The target was a globin domain-containing protein from Spiruromorpha.

Target sequence: MSHSETKAKCLKVMNESGRVGNCDAAKQDGLNFYKYMFGHHPDLRVYFKGAENFTPTDVQNSDRFAKQGNSTISNNFELFDNLLNYGINTNVEFWERFGSNASGKIQNCDFSGQRVLLAVRILINTYDDSETFKAYARETVNRHIKFKMDRTLWAKFFTLFVNNLKEHTTVDEETEKAFQQIGKEFSDECIKHTVALNLPN

Starting minibinder sequence: MKKKKVKKKLKKALFKLIDEFDDGKISQEELIEKFDKKLEEALKIVPTPEFKEKVLIISRILKILIKYSKEILKAAVSIVF

Predicted structure:
Amino acid sequence: MSHSETKAKCLKVMNESGRVGNCDAAKQDGLNFYKYMFGHHPDLRVYFKGAENFTPTDVQNSDRFAKQGNSTISNNFELFDNLLNYGINTNVEFWERFGSNASGKIQNCDFSGQRVLLAVRILINTYDDSETFKAYARETVNRHIKFKMDRTLWAKFFTLFVNNLKEHTTVDEETEKAFQQIGKEFSDECIKHTVALNLPN
Amino acid sequence: MKKKKVKKKLKKALFKLIDEFDDGKISQEELIEKFDKKLEEALKIVPTPEFKEKVLIISRILKILIKYSKEILKAAVSIVF
Repeated sequence: MSHSETKAKCLKVMNESGRVGNCDAAKQDGLNFYKYMFGHHPDLRVYFKGAENFTPTDVQNSDRFAKQGNSTISNNFELFDNLLNYGINTNVEFWERFGSNASGKIQNCDFSGQRVLLAVRILINTYDDSETFKAYARETVNRHIKFKMDRTLWAKFFTLFVNNLKEHTTVDEETEKAFQQIGKEFSDECIKHTVALNLPN
Repeated sequence: MKKKKVKKKLKKALFKLIDEFDDGKISQEELIEKFDKKLEEALKIVPTPEFKEKVLIISRILKILIKYSKEILKAAVSIVF
């Protein structure tokens, strides 16, 4: 399957269950990813300090995952939802505190589930532009250095992402293979960059 | 230093372009053209490989992000620069 075909198949599914925007349906698409993760992969809850015991229902009802900007503090492990927000973790904690009780913070908080969906859309849309795709993967690693994330987690992300989509829309075998191929090329570049930076994890 | 001043000026200029686009003062095509021009000017002053990679990322993903909100566009610029 060509890079162009791979891109097109993935975008079709993203337009059905990976929507970006401020409407309730798009916010739910982003929220669904975290519900899937907490329900089917409870071992990953450790990366979400203060939510280690959350169920999918707790995720659904929590402003934290709808907004990602709740005030309960430790943002030490914002796995994959920072792909678009290079270096924002230090500033995100500041912005969350500064406007946490306020209507003014709502615009930033509304982007948390959207950030993951946007990051995946960027990877899909740049898949036929290898230079940009790989640069984005490397920058994603750069922004996650401080979290000391296990490098094998890069490979798990797209599997989790596709399995969530399969609960909410039809993902045929060809489209699942398309997501897996993009995910493999993304994780290969992330791991290569991790090695090049001589990171210990 | 000169690099830090260049990044600050670039960010401010790109935010102004985003505001002009959001206000309807310039078209999408004008936004893309003026963005690329500002990025190219900054790269001539700071021609490091690291800065070139950031310029590449922003230049190429602008079309993807332009259909969302100005806050998303500004966040992307702030994240990269």

All structures and binding effects described here were predicted by computation, and none was measured in a laboratory.

## Round 1: E53W

The binder with E53W was predicted to bind far more weakly than the template, meaning the best design so far, here the starting sequence. Glu53, on binder helix 3, had rested against target Ala135 and formed a salt bridge with target Arg138. The variant could not be placed reliably on the target, perhaps because tryptophan added bulk where a negative charge had been useful. Glu53 stayed.

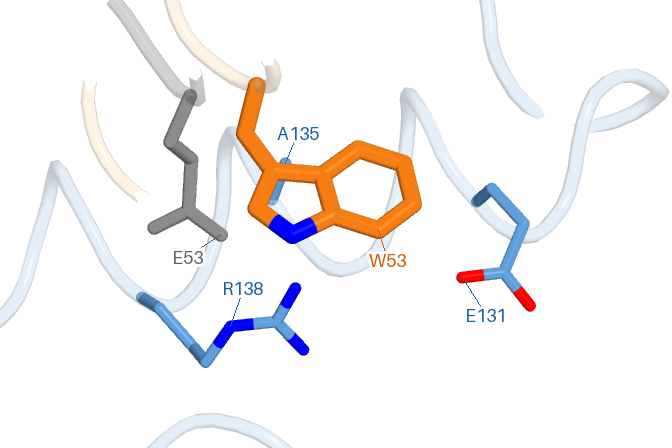
E53W is shown near target Glu131, Ala135 and Arg138, with the old side chain gray, the new one orange and target residues blue. Each close-up shows one of several predicted models, with close polar atoms joined by dashes; some don't hold up in repeat predictions, and the text doesn't count them.

## Round 2: E53S and R60L

Set against the template, the E53S and R60L variant was a far weaker predicted binder. Binder Arg60, also on helix 3, had formed a salt bridge with target Asp129 and a hydrogen bond with target Thr132. The changes removed the charged partners of both target Asp129 and Arg138, which may explain why no dependable binding arrangement emerged. Neither was kept.

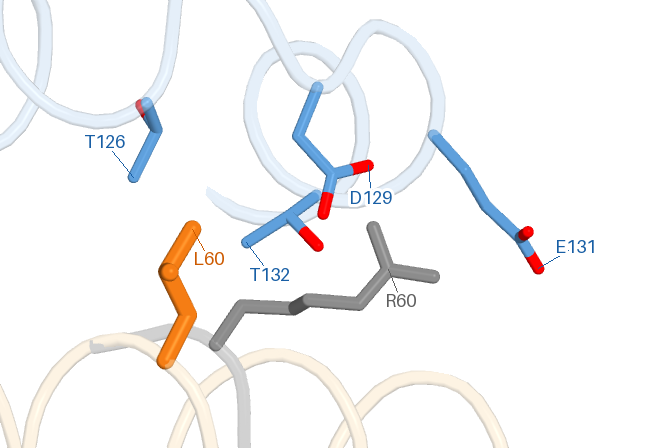
R60L is shown with target Thr126, Asp129, Glu131 and Thr132.

## Round 3: R60V and I64E

Calculations indicated that R60V with I64E strongly disfavored complex formation. Valine could not replace the salt bridge from binder Arg60 to target Asp129, and glutamate put a charge where binder Ile64 had leaned on target Asn125. Together they may have made helix 3 less suited to the acidic surface nearby, although the binder's placement was too uncertain to tell. Both were discarded.

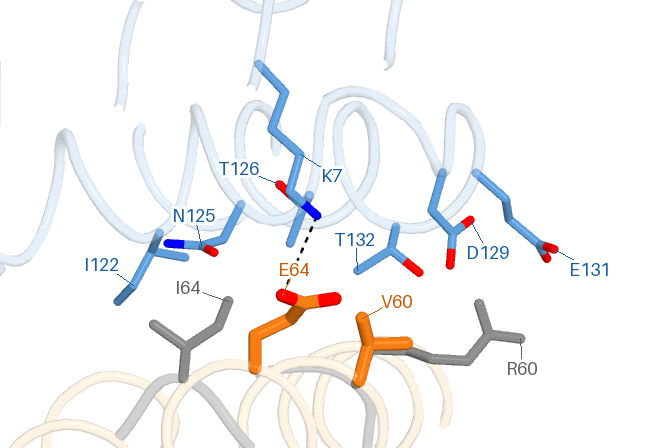
R60V and I64E are shown with target Ile122, Asn125, Asp129 and Thr132.

## Round 4: I64S

The predicted effect of I64S was to weaken binding. Serine still touched target Asn125, but the binder shifted and its Arg60 lost the hydrogen bond to target Thr132. The larger, nonpolar isoleucine probably covered this patch better, and it was retained.

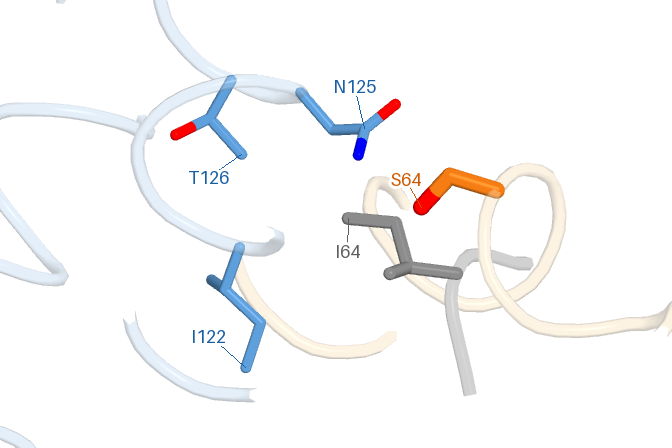
I64S is shown with target Ile122, Asn125 and Thr126.

## Round 5: R60Q and I79Y

Predicted affinity with R60Q and I79Y showed little departure from the template. Binder Gln60 stayed against target Thr132 but lacked arginine's salt bridge and hydrogen bond. On helix 4, Tyr79 preserved the backbone hydrogen bond from Ile79 to target Arg143 and added packing against target Tyr86 and Arg143. A gain at one site may have offset a loss at the other. The template was unchanged.

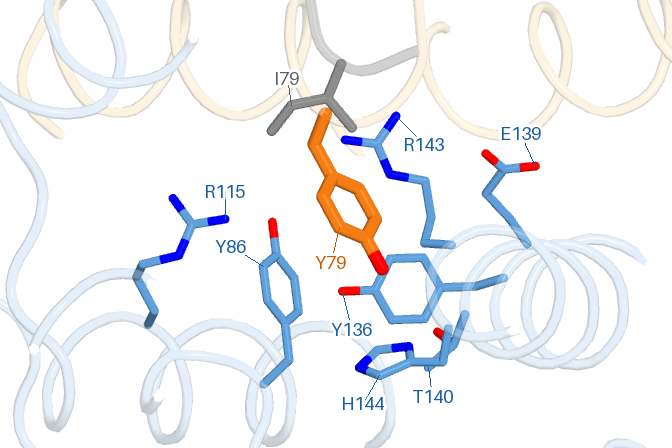
I79Y is shown with target Tyr86, Tyr136, Glu139 and Arg143.

## Round 6: S69R

The binder with S69R was a weaker predicted hit than the template. Neither serine nor arginine at this loop position held a steady contact with the target. The binder moved, however, and its Glu53 lost contact with target Ala135. Any effect seemed indirect, and Ser69 stayed.

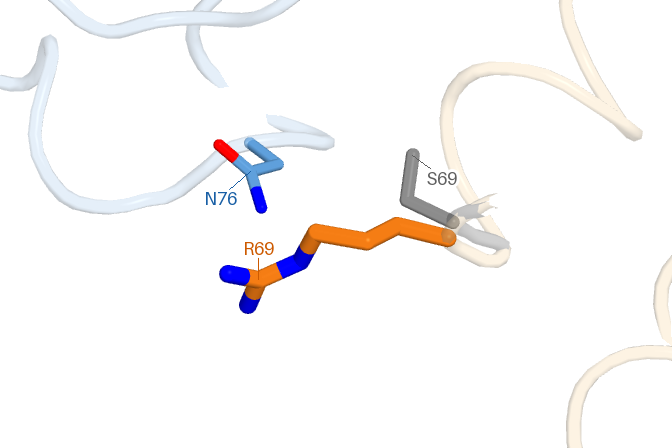
S69R is shown with target Asn76, the old binder overlaid on the new pose.

## Round 7: I79F

Compared with the template, the I79F variant was modelled as a stronger binder. The backbone hydrogen bond to target Arg143 survived a shift in the binder's position, and the new ring lay against target Tyr136, Glu139, Thr140 and Arg143. Phenylalanine probably buried surface that isoleucine had not reached, since even charged residues offer nonpolar carbon atoms for packing. This variant became the template.

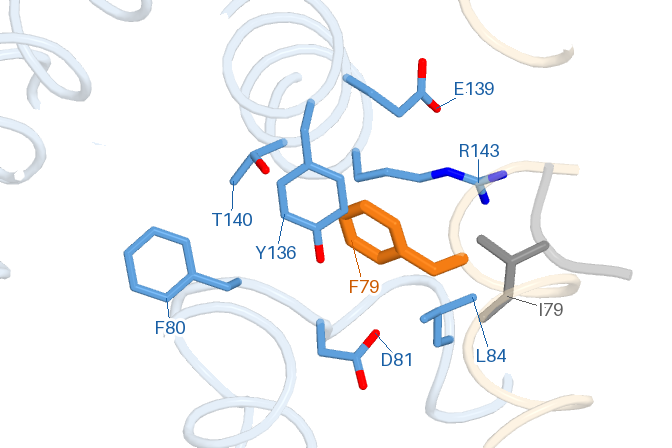
I79F is shown with target Tyr136, Glu139, Thr140 and Arg143.

## Round 8: R60K and F79M

Calculations indicated that R60K with F79M favored complex formation over the new template. Binder Lys60 preserved the salt bridge to target Asp129 and the contact with Thr132. Binder Met79 kept the backbone hydrogen bond to target Arg143, but its side chain left the ring's former partners for target Leu118 and Ala119. Flexible, nonpolar methionine plausibly suited that hydrophobic patch, though neither change was tested alone. Both were carried forward.

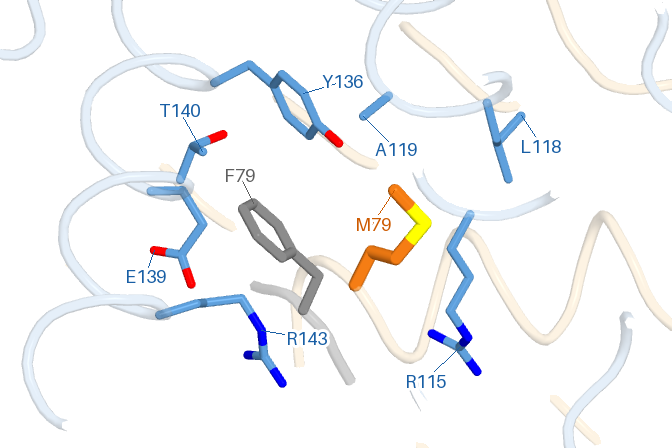
F79M is shown with target Leu118, Ala119, Tyr136 and Arg143.

## Round 9: L65F and A75L

The computed effect of L65F with A75L was to strengthen binding. On helix 3, Phe65 retained leucine's contacts with target Leu118 and Ile122 and also reached Arg121. On helix 4, Leu75 settled against target Arg115 and Leu118, which alanine had only grazed.

As the binder adjusted, its Leu56 met target Thr132 and its Lys60 met target Thr126. Meanwhile, binder Ile72 left target Leu118, and binder Ser78 lost a backbone hydrogen bond to target Arg143. Fuller hydrophobic packing probably outweighed these losses, with the credit belonging to the pair. Both changes entered the template.

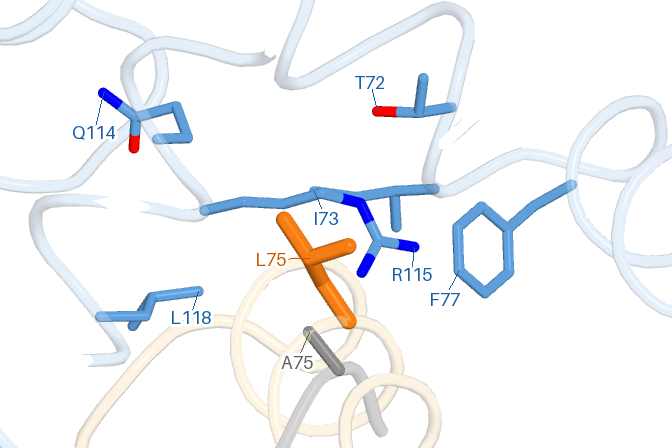
A75L is shown with target Gln114, Arg115 and Leu118.

## Round 10: K7R and K8F

Predicted affinity with K7R and K8F stayed about level with the template. Both positions lay on binder helix 1, where Lys7 had no lasting target contact and Lys8 only brushed target Tyr86. Neither replacement engaged the target steadily, which fit the neutral result, and neither was adopted.

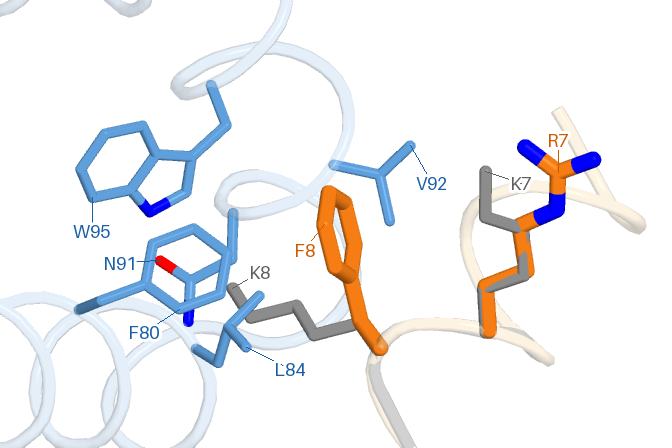
K7R and K8F are shown with target Phe80, Leu84 and Trp95, the old binder overlaid on the new pose.

## Round 11: K8R and L56Q

The binder with K8R and L56Q was predicted to be comparable to the template. Its Arg8 found no steady partner. On helix 3, Leu56 had lain against target Glu131 and Thr132, whereas glutamine kept the Glu131 contact and hydrogen-bonded to Thr132. This polar patch seemed to accept either kind of interaction. The template remained as it was.

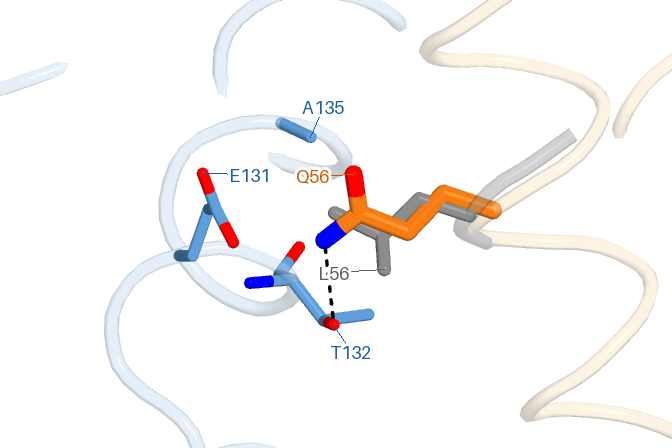
L56Q is shown with target Glu131, Thr132 and Ala135.

## Round 12: I57L and I72M

Set against the template, the I57L and I72M variant was a weaker predicted binder. On helix 3, Leu57 met the same target residues as isoleucine had: Ala135, Tyr136 and Glu139. On helix 4, Met72 kept target Gly21 but exchanged Val20 for Phe111 and Gln114, while binder Val80 gained contact with target Tyr136. Isoleucine's shape may have fitted better at either site, and both changes were dropped.

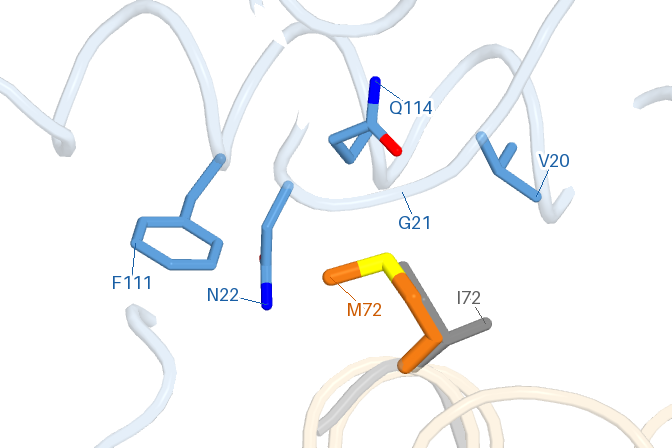
I72M is shown with target Val20, Gly21, Phe111 and Gln114, the old binder overlaid on the new pose.

## Round 13: M79V

Predicted affinity declined with M79V. In the template, Met79 lay against target Arg115, Leu118 and Ala119, whereas valine contacted target Leu84 and Tyr136. The backbone hydrogen bond to target Arg143 persisted, and binder Val80 added its own. These apparently did not compensate for the reach lost with a short, branched side chain, so Met79 stayed.

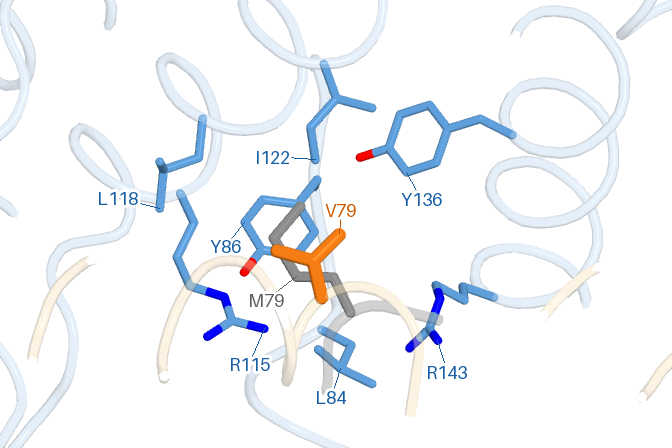
M79V is shown with target Leu84, Arg115, Leu118, Tyr136 and Arg143.

## Round 14: L75F and A76R

The binder with L75F and A76R was a far weaker predicted hit than the template. It sat differently on the target, with its Phe75 against target Asn22 and Cys23 instead of Arg115 and Leu118. Binder Ala76 had only skimmed target Leu118, but arginine touched target Asn22 and hydrogen-bonded to the backbone of Gly69 and Asn70. The added bulk or charge may have kept helix 4 from seating as before. Both changes were rejected.

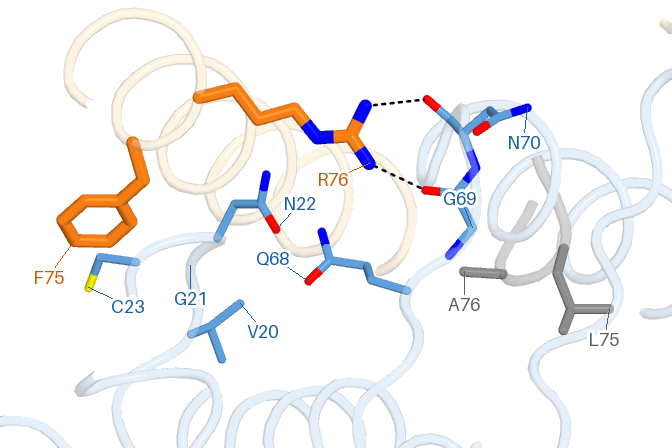
L75F and A76R are shown with target Asn22, Cys23, Gly69 and Asn70, the old binder overlaid on the new pose.

## Round 15: K60G and A76F

Calculations indicated that K60G with A76F strongly disfavored complex formation. Glycine gave up the salt bridge to target Asp129 and the contact with Thr126, and scarcely reached Thr132, which binder Leu56 also left. Gains elsewhere did not rescue the design: binder Phe76 met target Ile122, binder Ile72 regained target Leu118, and binder Ser78 recovered its backbone hydrogen bond to target Arg143. The lost lysine contacts and glycine's tendency to destabilize helices were plausible causes, as was bulk at position 76. Neither change was kept.

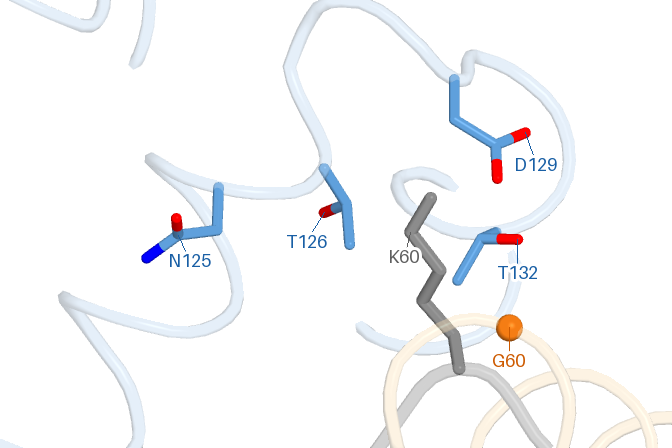
K60G is shown with target Asn125, Thr126, Asp129 and Thr132.

## Round 16: E71K and F81V

The modelled effect of E71K with F81V was to weaken binding. Glu71, on helix 4, had no steady target partner, and lysine only grazed target Asn22 and Gln68. At the binder's tail, Val81 replaced a faint contact with target Arg143 by a backbone hydrogen bond. Binder Val80 also engaged target Tyr136 and Arg143, and binder Ile72 reached target Leu118. These gains left the decline unexplained, and the template stood.

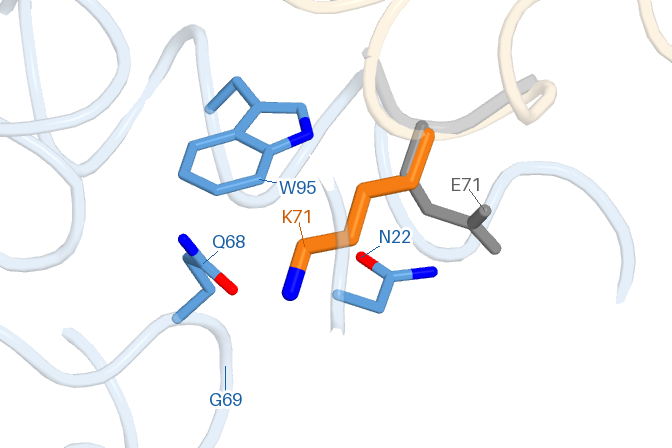
E71K is shown with target Asn22, Gln68 and Gly69, the old binder overlaid on the new pose.

## Round 17: L56K and I72N

Predicted affinity with L56K and I72N fell below that of the template. Binder Lys56 formed a salt bridge with target Glu131 but lost Thr132, while binder Asn72 held target Val20 but lost Gly21. Surface salt bridges often yield little because water competes for both charges, and polar asparagine may have suited the nonpolar target loop poorly. Both changes were set aside.

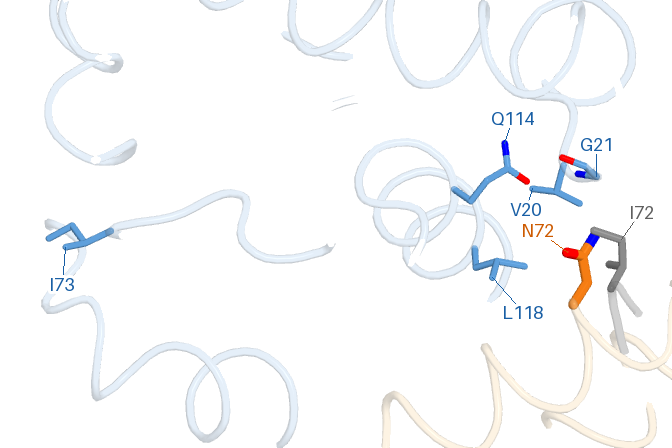
I72N is shown with target Val20, Gly21, Gln114 and Leu118.

## Round 18: F15K and L75Q

The binder with F15K and L75Q was predicted to bind more weakly than the template. Its Gln75 still lay against target Arg115 and Leu118 and added a hydrogen bond to Gln114, but burying a polar amide may have cost more than that bond returned. Position 15, on helix 1, made no steady target contact in either form, although an effect on the binder's own fold was possible. Neither change was carried forward.

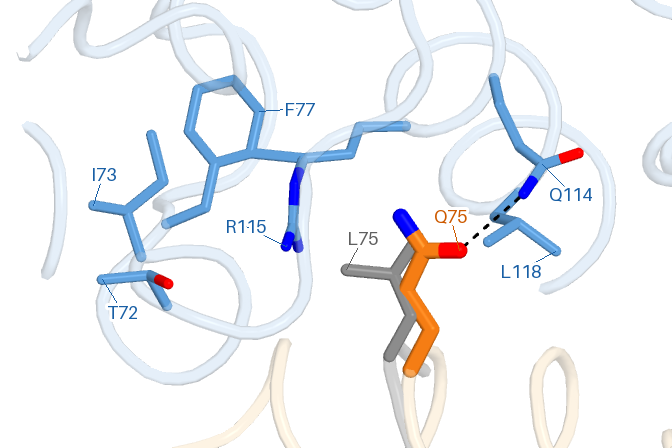
L75Q is shown with target Gln114, Arg115 and Leu118.

## The resulting design

The best design was the template from round 9, which carried R60K, L65F, A75L and I79M relative to the start. It was predicted to bind far better than the starting minibinder, and its interface was modelled with confidence.

Final sequence: MKKKKVKKKLKKALFKLIDEFDDGKISQEELIEKFDKKLEEALKIVPTPEFKEKVLIISKILKIFIKYSKEILKLAVSMVF

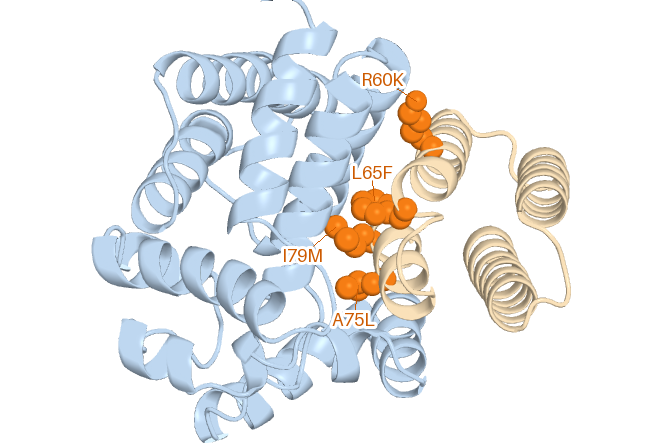
The whole final complex is shown with the target pale blue, the binder pale orange and side chains that differ from the start as orange spheres.

## What the predictions favored

Along binder helix 3, the predictions favored complementary charges: glutamate at 53 for target Arg138, and lysine or arginine at 60 for target Asp129. Binder Lys54 paired with target Glu139 but was never varied. Nonpolar side chains filled out this face, with Ile57 against target Ala135 and Tyr136, the untested Ile61 against target Ile122, and Ile64 against target Asn125. Position 56 appeared to accept leucine or glutamine.

Around target Leu118, the predictions favored substantial hydrophobic side chains on the binder: phenylalanine at 65, leucine at 75 and methionine at 79, whose backbone also bonded to target Arg143. Binder Ile72 covered target Val20 and Gly21, beside the unvaried Tyr68, which touched target Val20 and hydrogen-bonded to Arg121.

Single changes argued against tryptophan at 53, serine at 64, arginine at 69 and valine at 79. Paired changes argued, less certainly, against glycine or nonpolar residues at 60, polar residues at 72 or 75, and bulky residues at 76. Overall, the predictions favored keeping the helix 3 salt bridges while filling the hydrophobic patch, and gave no reason to trade that packing for extra polar bonds.